# Fitting an antibody to a charged patch on RusA

How can a binder satisfy acids and bases that sit side by side among small nonpolar patches? That is the problem posed by this mostly helical site on a RusA family crossover junction endodeoxyribonuclease from Alphaproteobacteria.

Target sequence: MWPELPIEFNVVGTPVSAQSKNTRAKAEWQEKVLAAAQSEVGYERWALMEERLSVSMYYFPQDPMPGDVDNIVKLTLDALAPNIYTEDHLIDRILVQRFNPEVSFSFADPSDTLVEAMTIGSPVLYVCIDEAPLRDLAQ

Starting antibody Fv: VH: QVQLVQSGAEVKKPGASVKVSCKGSGYNFTIGFIHWVRQAPGQRLEWIGEIYPRERVTKYNQKFKGRVTLTVDISASTAYMELSSLRSEDTAVYYCARENVLTAWDIWGQGTLVTVSS VL: DVVMTQSPLSLPVTPGEPASISCRSSQSLVDSEGKTGLNWYLQKPGQSPQLLIYGGSNRASGVPDRFSGSGSGTDFTLKISRVEAEDVGVYYCMQSVADPYTFGQGTKVEIK

In silico complex, binder last:
Amino acid sequence: MWPELPIEFNVVGTPVSAQSKNTRAKAEWQEKVLAAAQSEVGYERWALMEERLSVSMYYFPQDPMPGDVDNIVKLTLDALAPNIYTEDHLIDRILVQRFNPEVSFSFADPSDTLVEAMTIGSPVLYVCIDEAPLRDLAQ
Amino acid sequence: QVQLVQSGAEVKKPGASVKVSCKGSGYNFTIGFIHWVRQAPGQRLEWIGEIYPRERVTKYNQKFKGRVTLTVDISASTAYMELSSLRSEDTAVYYCARENVLTAWDIWGQGTLVTVSS
Amino acid sequence: DVVMTQSPLSLPVTPGEPASISCRSSQSLVDSEGKTGLNWYLQKPGQSPQLLIYGGSNRASGVPDRFSGSGSGTDFTLKISRVEAEDVGVYYCMQSVADPYTFGQGTKVEIK
Repeated sequence: MWPELPIEFNVVGTPVSAQSKNTRAKAEWQEKVLAAAQSEVGYERWALMEERLSVSMYYFPQDPMPGDVDNIVKLTLDALAPNIYTEDHLIDRILVQRFNPEVSFSFADPSDTLVEAMTIGSPVLYVCIDEAPLRDLAQ
Repeated sequence: QVQLVQSGAEVKKPGASVKVSCKGSGYNFTIGFIHWVRQAPGQRLEWIGEIYPRERVTKYNQKFKGRVTLTVDISASTAYMELSSLRSEDTAVYYCARENVLTAWDIWGQGTLVTVSS
Repeated sequence: DVVMTQSPLSLPVTPGEPASISCRSSQSLVDSEGKTGLNWYLQKPGQSPQLLIYGGSNRASGVPDRFSGSGSGTDFTLKISRVEAEDVGVYYCMQSVADPYTFGQGTKVEIK
């Protein structure tokens, strides 16, 4: 049985856009994402196959992030299949938010993993994989 | 578990071509590079080339001067190496290897013996 | 092409004793980002190569701590602190900095 949700992990580094022409930078980012996820869940566990998933990503750049925030998403999610979840179509919800260095913010009840992301120091991407919410949805 | 499984041994005549397959499993086939090397009897390992499966970007050792073609079938998680105009000195064991770009070539196929003789 | 030169080419050893293999490159193996592109592989009899050391000194996953790599620039060393029977095979250094990537001649380690 795959471990219970949520799955949370931090990826140290700068996300790379799928549009980048730097082939090795894209490969490096994806290997970092996969390694961080596998360190959390272990290498001998089954991938999520039937769950409807929500993936939340909070990015804390070292300098104001150039480009669009959705540049974080594609390579990061692709790196997690098939080892963490069997296919991308299991994902019903994606949340991505960046927190440029000048921005003030607060989390009401952050998990230990999210607190660690803010303690490690930038650049870091926090990732949480959980069941897709069907109740008490926020507007 | 991550593994690479190659196609079986081949015997070819000079002037023919050979195509060796390398099927990956247990990892995202698109996020690393696949390298090809060969080892002739009693000789050192020799790099043939690499392919980045996501974009099919290739790089070849110039020694093979257009005789080698690297391709992938992503839906089958399989890389291919085709070597044409075979000569007796192409007799070797051919390996594929996956590069983890954070470390090095950490997973190797079992090797494919290609024998070129008249 | 970058020439990789190993010594010795043959290394008979007694189990429990240390072993040391030298690798020298014809040019620096430090890339433009300051990373060292020198890797060590072991090819056991009848097997494909397996990664031992990457980046000059980092052990690959699952590699026993009796293996260590050191050196910089053009001169590198693989050490085995206490050779065991399963350590027999041919050891190769390999550079991954310059095209084409190149290997050393190999060092055959065998039990006396």

All structures and outcomes here are computed predictions about the interface, not measurements. Binder residues are marked VH or VL and numbered sequentially along each chain. Each mutant is compared with the reference, the best design so far.

## VH Y to F at position 52

VH Y52, in CDR-H2, rests against target T23. Does this swap enhance predicted binding?

Result: No, it is essentially unaltered. VH F52 keeps that contact and adds target A27, so the hydroxyl seems dispensable. The start remains the reference.

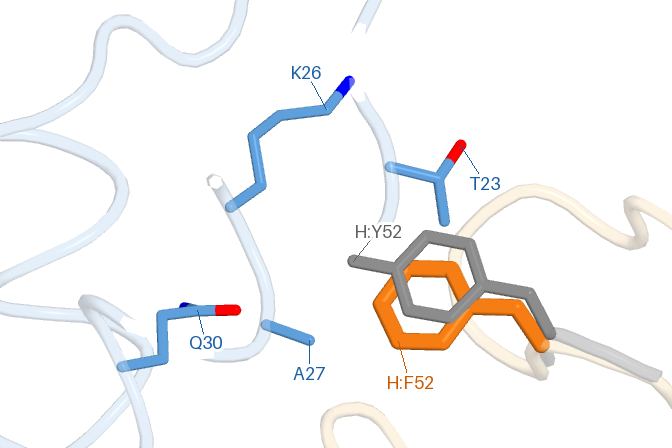
VH Y to F at position 52, old side chain gray and new orange, with target T23, K26, A27 and Q30 in blue. In every panel, a dashed line is a polar contact in that particular model; the description keeps to bonds found in a majority of the models.

## VH E to L at position 99

VH E99, in CDR-H3, forms a salt bridge with target R24. Does predicted binding go down with leucine?

Result: Yes, it goes down. Leucine only grazes the arginine, and the lost charge pair probably outweighs new packing of VH F33 against target A27.

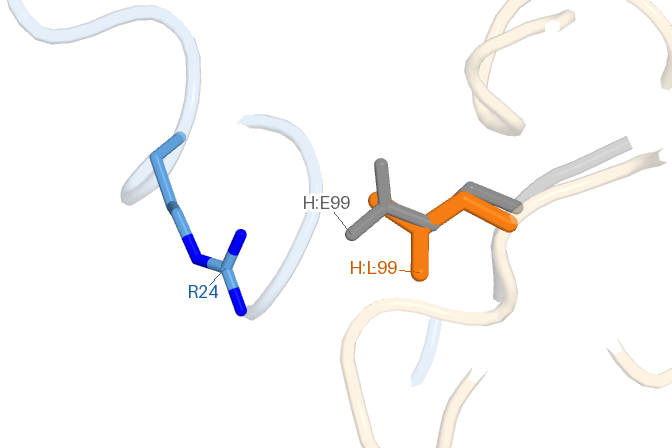
VH E to L at position 99, with target R24.

## VH R to L at position 54, VH A to G at position 104, VL Y to N at position 101

VH R54 touches target L75 and pairs with D78. VH A104 has no steady contact, and VL Y101 brushes target R24. Is predicted binding worse or better?

Result: Most likely neither. VH L54 only skims target Q30, and the other new residues make no lasting contact. Added packing, VH N28 on target P82 and VH I31 on target L34, may offset the lost salt bridge.

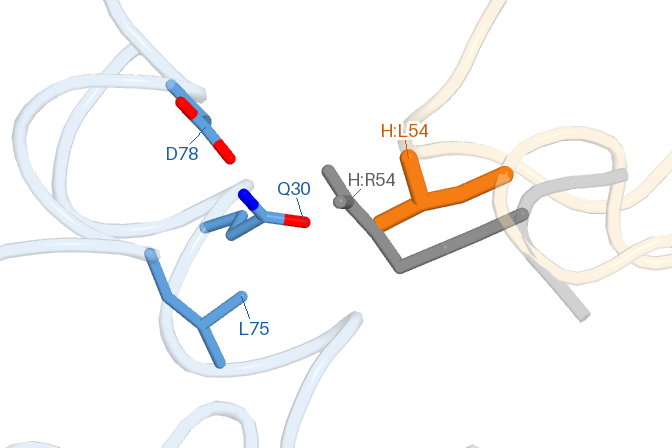
VH R to L at position 54, with target Q30, L75 and D78.

## VH E to V at position 99

Valine replaces the VH glutamate paired with target R24. What is the predicted effect on binding?

Result: Negative, and strongly so. No reliable bound arrangement emerges, so blaming the missing charge pair is only an inference.

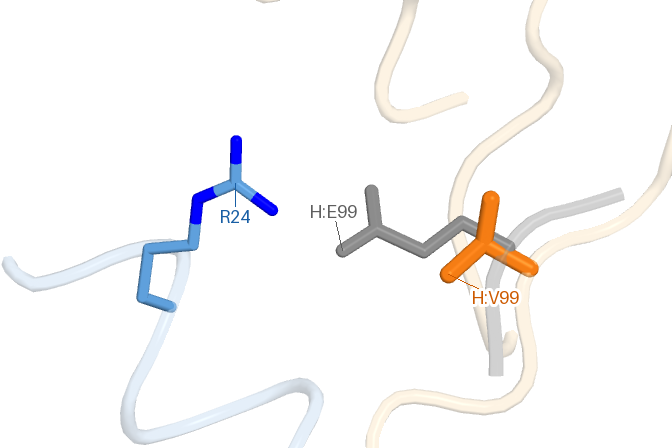
VH E to V at position 99, with target R24.

## VH E to D at position 99

This swap shortens the acid facing target R24. Does it enhance modelled binding?

Result: No, it is about the same. VH D99 keeps the salt bridge, suggesting that either length serves.

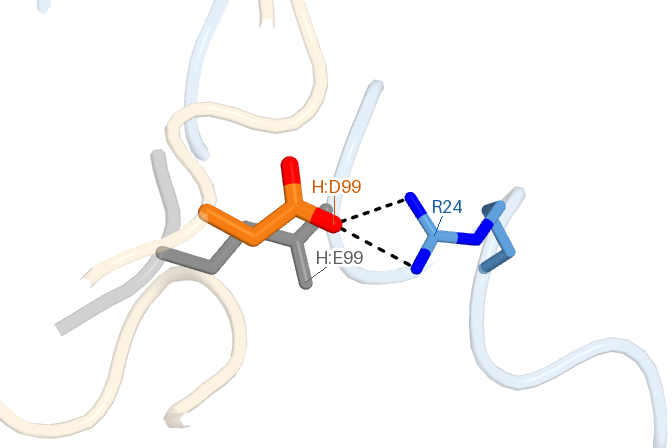
VH E to D at position 99, with target R24.

## VH N to Q at position 28, G to Y at position 32, E to Q at position 99

In CDR-H1, VH N28 hydrogen-bonds to the backbone of target D78 and A81, and VH G32 grazes target E31. VH E99 pairs with target R24. Does predicted binding fall?

Result: No, it stays level. VH Q28 keeps the bond to target A81, VH Y32 lies against target E31, and VH Q99 hydrogen-bonds to target R24. A neutral polar partner may satisfy that arginine, though the other swaps could be compensating.

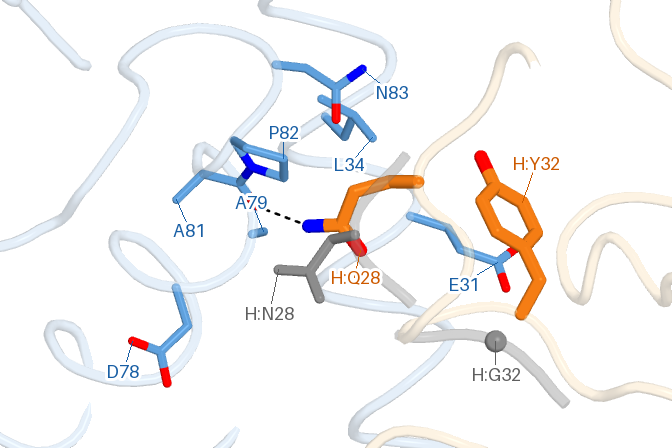
VH N to Q at position 28 and G to Y at position 32, with target E31, L34, D78, A81 and P82.

## VH E to M at position 99

Flexible methionine replaces the acid that meets target R24. Is binding expected to get worse or better?

Result: Much worse, most likely. VH M99 lies against the arginine, but nonpolar contact appears a poor substitute for a polar partner.

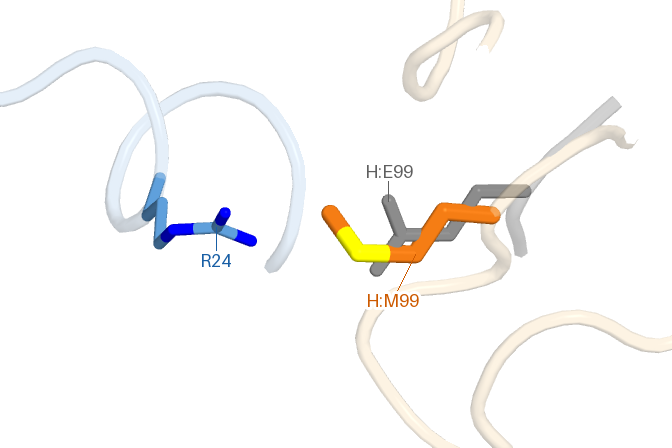
VH E to M at position 99, with target R24.

## VL K to H at position 35

VL K35, in CDR-L1, just reaches target E28. What is this swap's predicted effect on binding?

Result: Neutral. VL H35 has no stable target contact, and VH G26 loses its backbone bond to target N83. Neither contact seems to contribute much here.

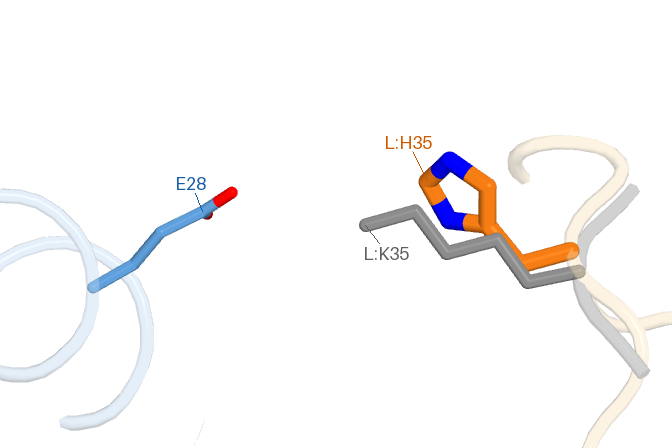
VL K to H at position 35, with target E28.

## VH Y to T at position 27, G to N at position 32, V to K at position 101

VH Y27 brushes target P82 and N83, and VH G32 target E31. VH V101 nestles against target A27, E28 and E31. Does this mutant enhance predicted binding?

Result: No, it greatly reduces it. The model finds no dependable placement. Lysine may fit badly where valine sat, but no swap can be singled out.

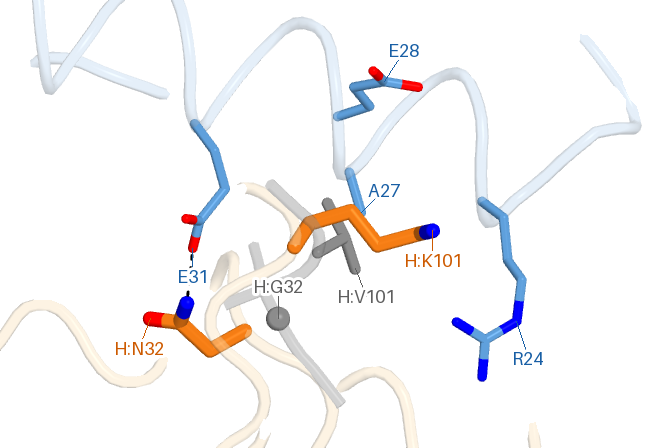
VH V to K at position 101 and G to N at position 32, with target R24, A27, E28 and E31.

## VH N to Y at position 28

VH N28 bonds to the target backbone at D78 and A81. Does computed binding drop with tyrosine?

Result: No, it holds level. VH Y28 leans on target N83 instead, and VH R54 loses its salt bridge. New contacts, including a hydrogen bond from VH Y52 to target Q30, may compensate.

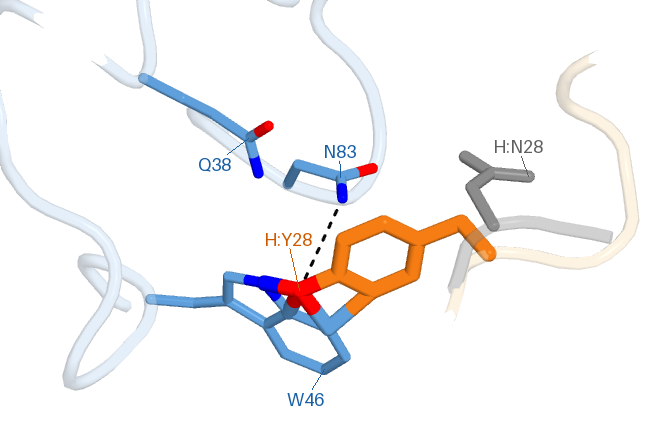
VH N to Y at position 28, the old binder overlaid on the new pose, with target Q38, W46 and N83.

## VH H to Y at position 35

VH H35, in CDR-H1, lightly touches target R24. Does predicted binding get worse or better?

Result: Worse, most likely. Tyrosine also only grazes target R24, while VH E50 loses its salt bridge to that arginine. The larger ring may disturb the pairing.

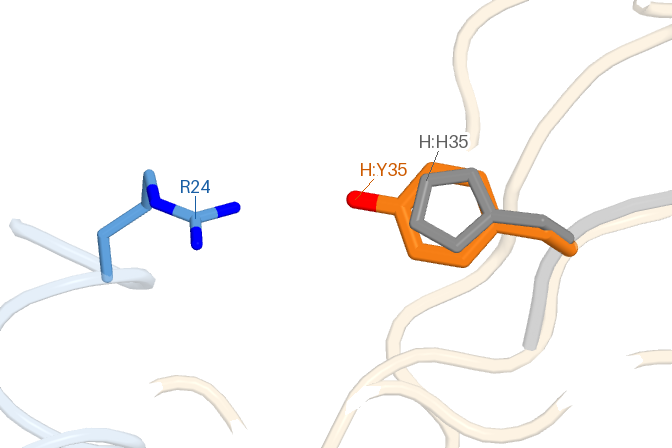
VH H to Y at position 35, with target R24.

## VH F to Y at position 33

VH F33, in CDR-H1, sits against target T23 and R24. How does adding a hydroxyl affect predicted binding?

Result: Positively. VH Y33 still rests on target R24 and adds hydrogen bonds to its backbone and to target T23, which probably explains the gain in this setting. This mutant becomes the reference.

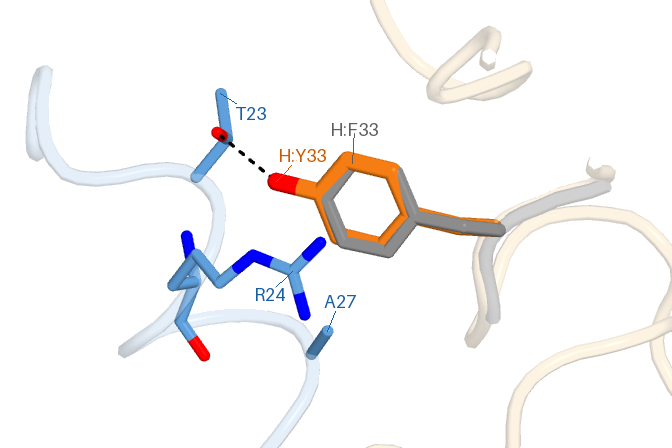
VH F to Y at position 33, with target T23, R24 and A27.

## VH E to T at position 55

VH E55, in CDR-H2, forms a salt bridge with target K26. Does threonine enhance predicted binding?

Result: No, it sharply reduces it. The complex is too uncertain to read contacts from, but short, neutral threonine presumably cannot replace the charge pair.

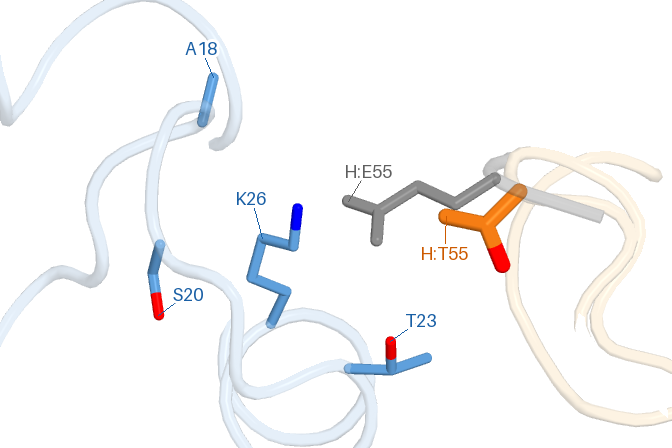
VH E to T at position 55, with target A18, S20, T23 and K26.

## VH E to D at position 55

The acid paired with target K26 becomes one carbon shorter. Does modelled binding go down?

Result: No, it goes up instead. VH D55 keeps the salt bridge, and both it and VH V57 now touch target T23. The shorter acid may let the loop settle closer. This mutant, carrying VH Y33 and D55, becomes the reference.

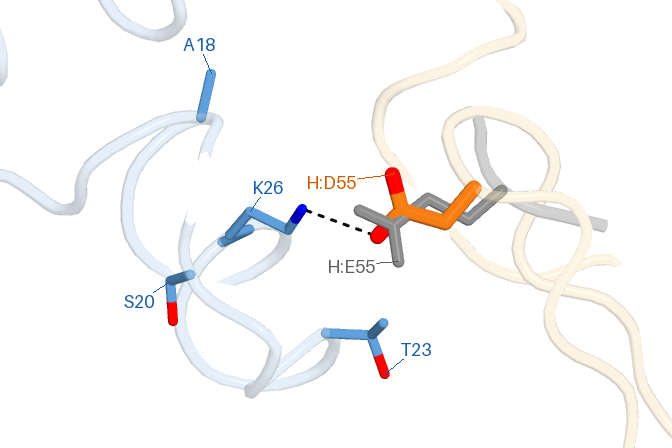
VH E to D at position 55, with target A18, S20, T23 and K26.

## VH Y to F at position 33, VH R to L at position 54, VL K to N at position 35

VH Y33 hydrogen-bonds to target T23 and R24. VH R54 touches target L75 and pairs with D78, near the like charges of target K26 and K74. VL K35 grazes target E28. Is predicted binding worse or better?

Result: Far worse, most likely. VH F33 packs without those hydrogen bonds, VH L54 lacks the salt bridge, and neither VL N35 nor VH L102 holds target E28. The losses may add up, since VH L54 is tolerated in an earlier combination.

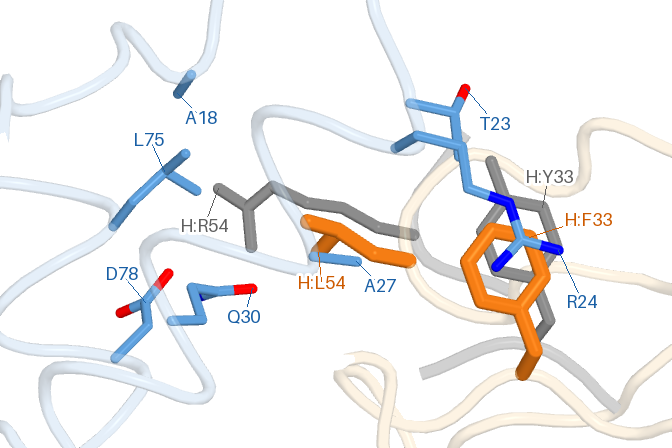
VH Y to F at position 33 and R to L at position 54, with target T23, R24, A27, Q30, L75 and D78.

## VH Y to F at position 33, VH P to V at position 53, VL G to R at position 37

VH Y33 packs and hydrogen-bonds at target T23 and R24. Neither VH P53 nor VL G37 has a steady target contact. What is the predicted effect on binding?

Result: Positive. VH F33 keeps only the packing, and VH V53 and VL R37 make no lasting target contact, yet VL K35 gains a salt bridge with target E28. The loops may shift, but the contacts do not show which swap is responsible. This mutant becomes the reference.

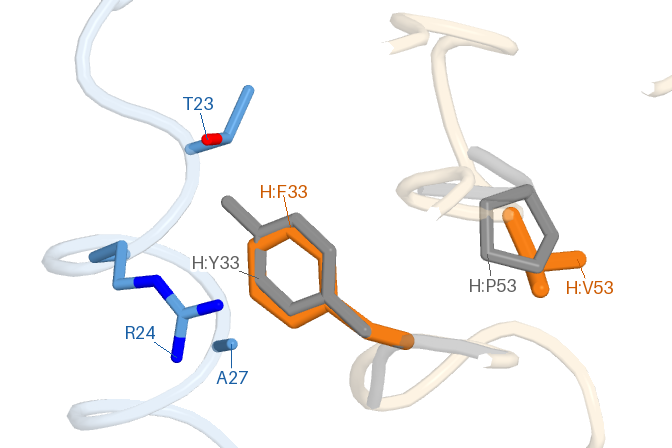
VH Y to F at position 33 and P to V at position 53, with target T23, R24 and A27.

## The resulting design

This last mutant is the best overall, with predicted binding far better than the start's. It carries VH V53, VH D55 and VL R37, with VH position 33 back at phenylalanine.

Final sequence: VH: QVQLVQSGAEVKKPGASVKVSCKGSGYNFTIGFIHWVRQAPGQRLEWIGEIYVRDRVTKYNQKFKGRVTLTVDISASTAYMELSSLRSEDTAVYYCARENVLTAWDIWGQGTLVTVSS VL: DVVMTQSPLSLPVTPGEPASISCRSSQSLVDSEGKTRLNWYLQKPGQSPQLLIYGGSNRASGVPDRFSGSGSGTDFTLKISRVEAEDVGVYYCMQSVADPYTFGQGTKVEIK

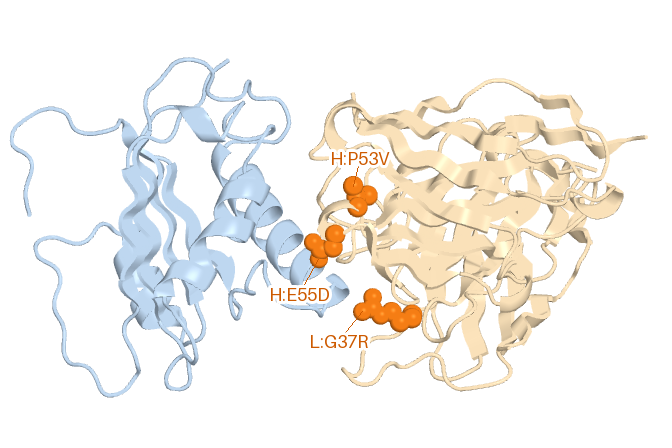
The whole final complex, target pale blue and binder pale orange, with side chains that differ from the start as orange spheres.

## What this target wants

The predictions favor acids facing the target's bases: VH E50 and either acid at VH 99 for target R24, and preferably aspartate at VH 55 for target K26. In return, VH R54 and VL K35 pair with target D78 and E28, though each is replaceable in some settings.

Packing comes from aromatic rings at VH 33 and 52 and from nonpolar VH I31, V101 and L102. Tyrosine beats phenylalanine at VH 33 as a lone swap, but is untested alongside VH V53 and VL R37.

The predictions argue against nonpolar side chains at VH 99, threonine at VH 55 and tyrosine at VH 35, all of which take an acidic partner away from a target base.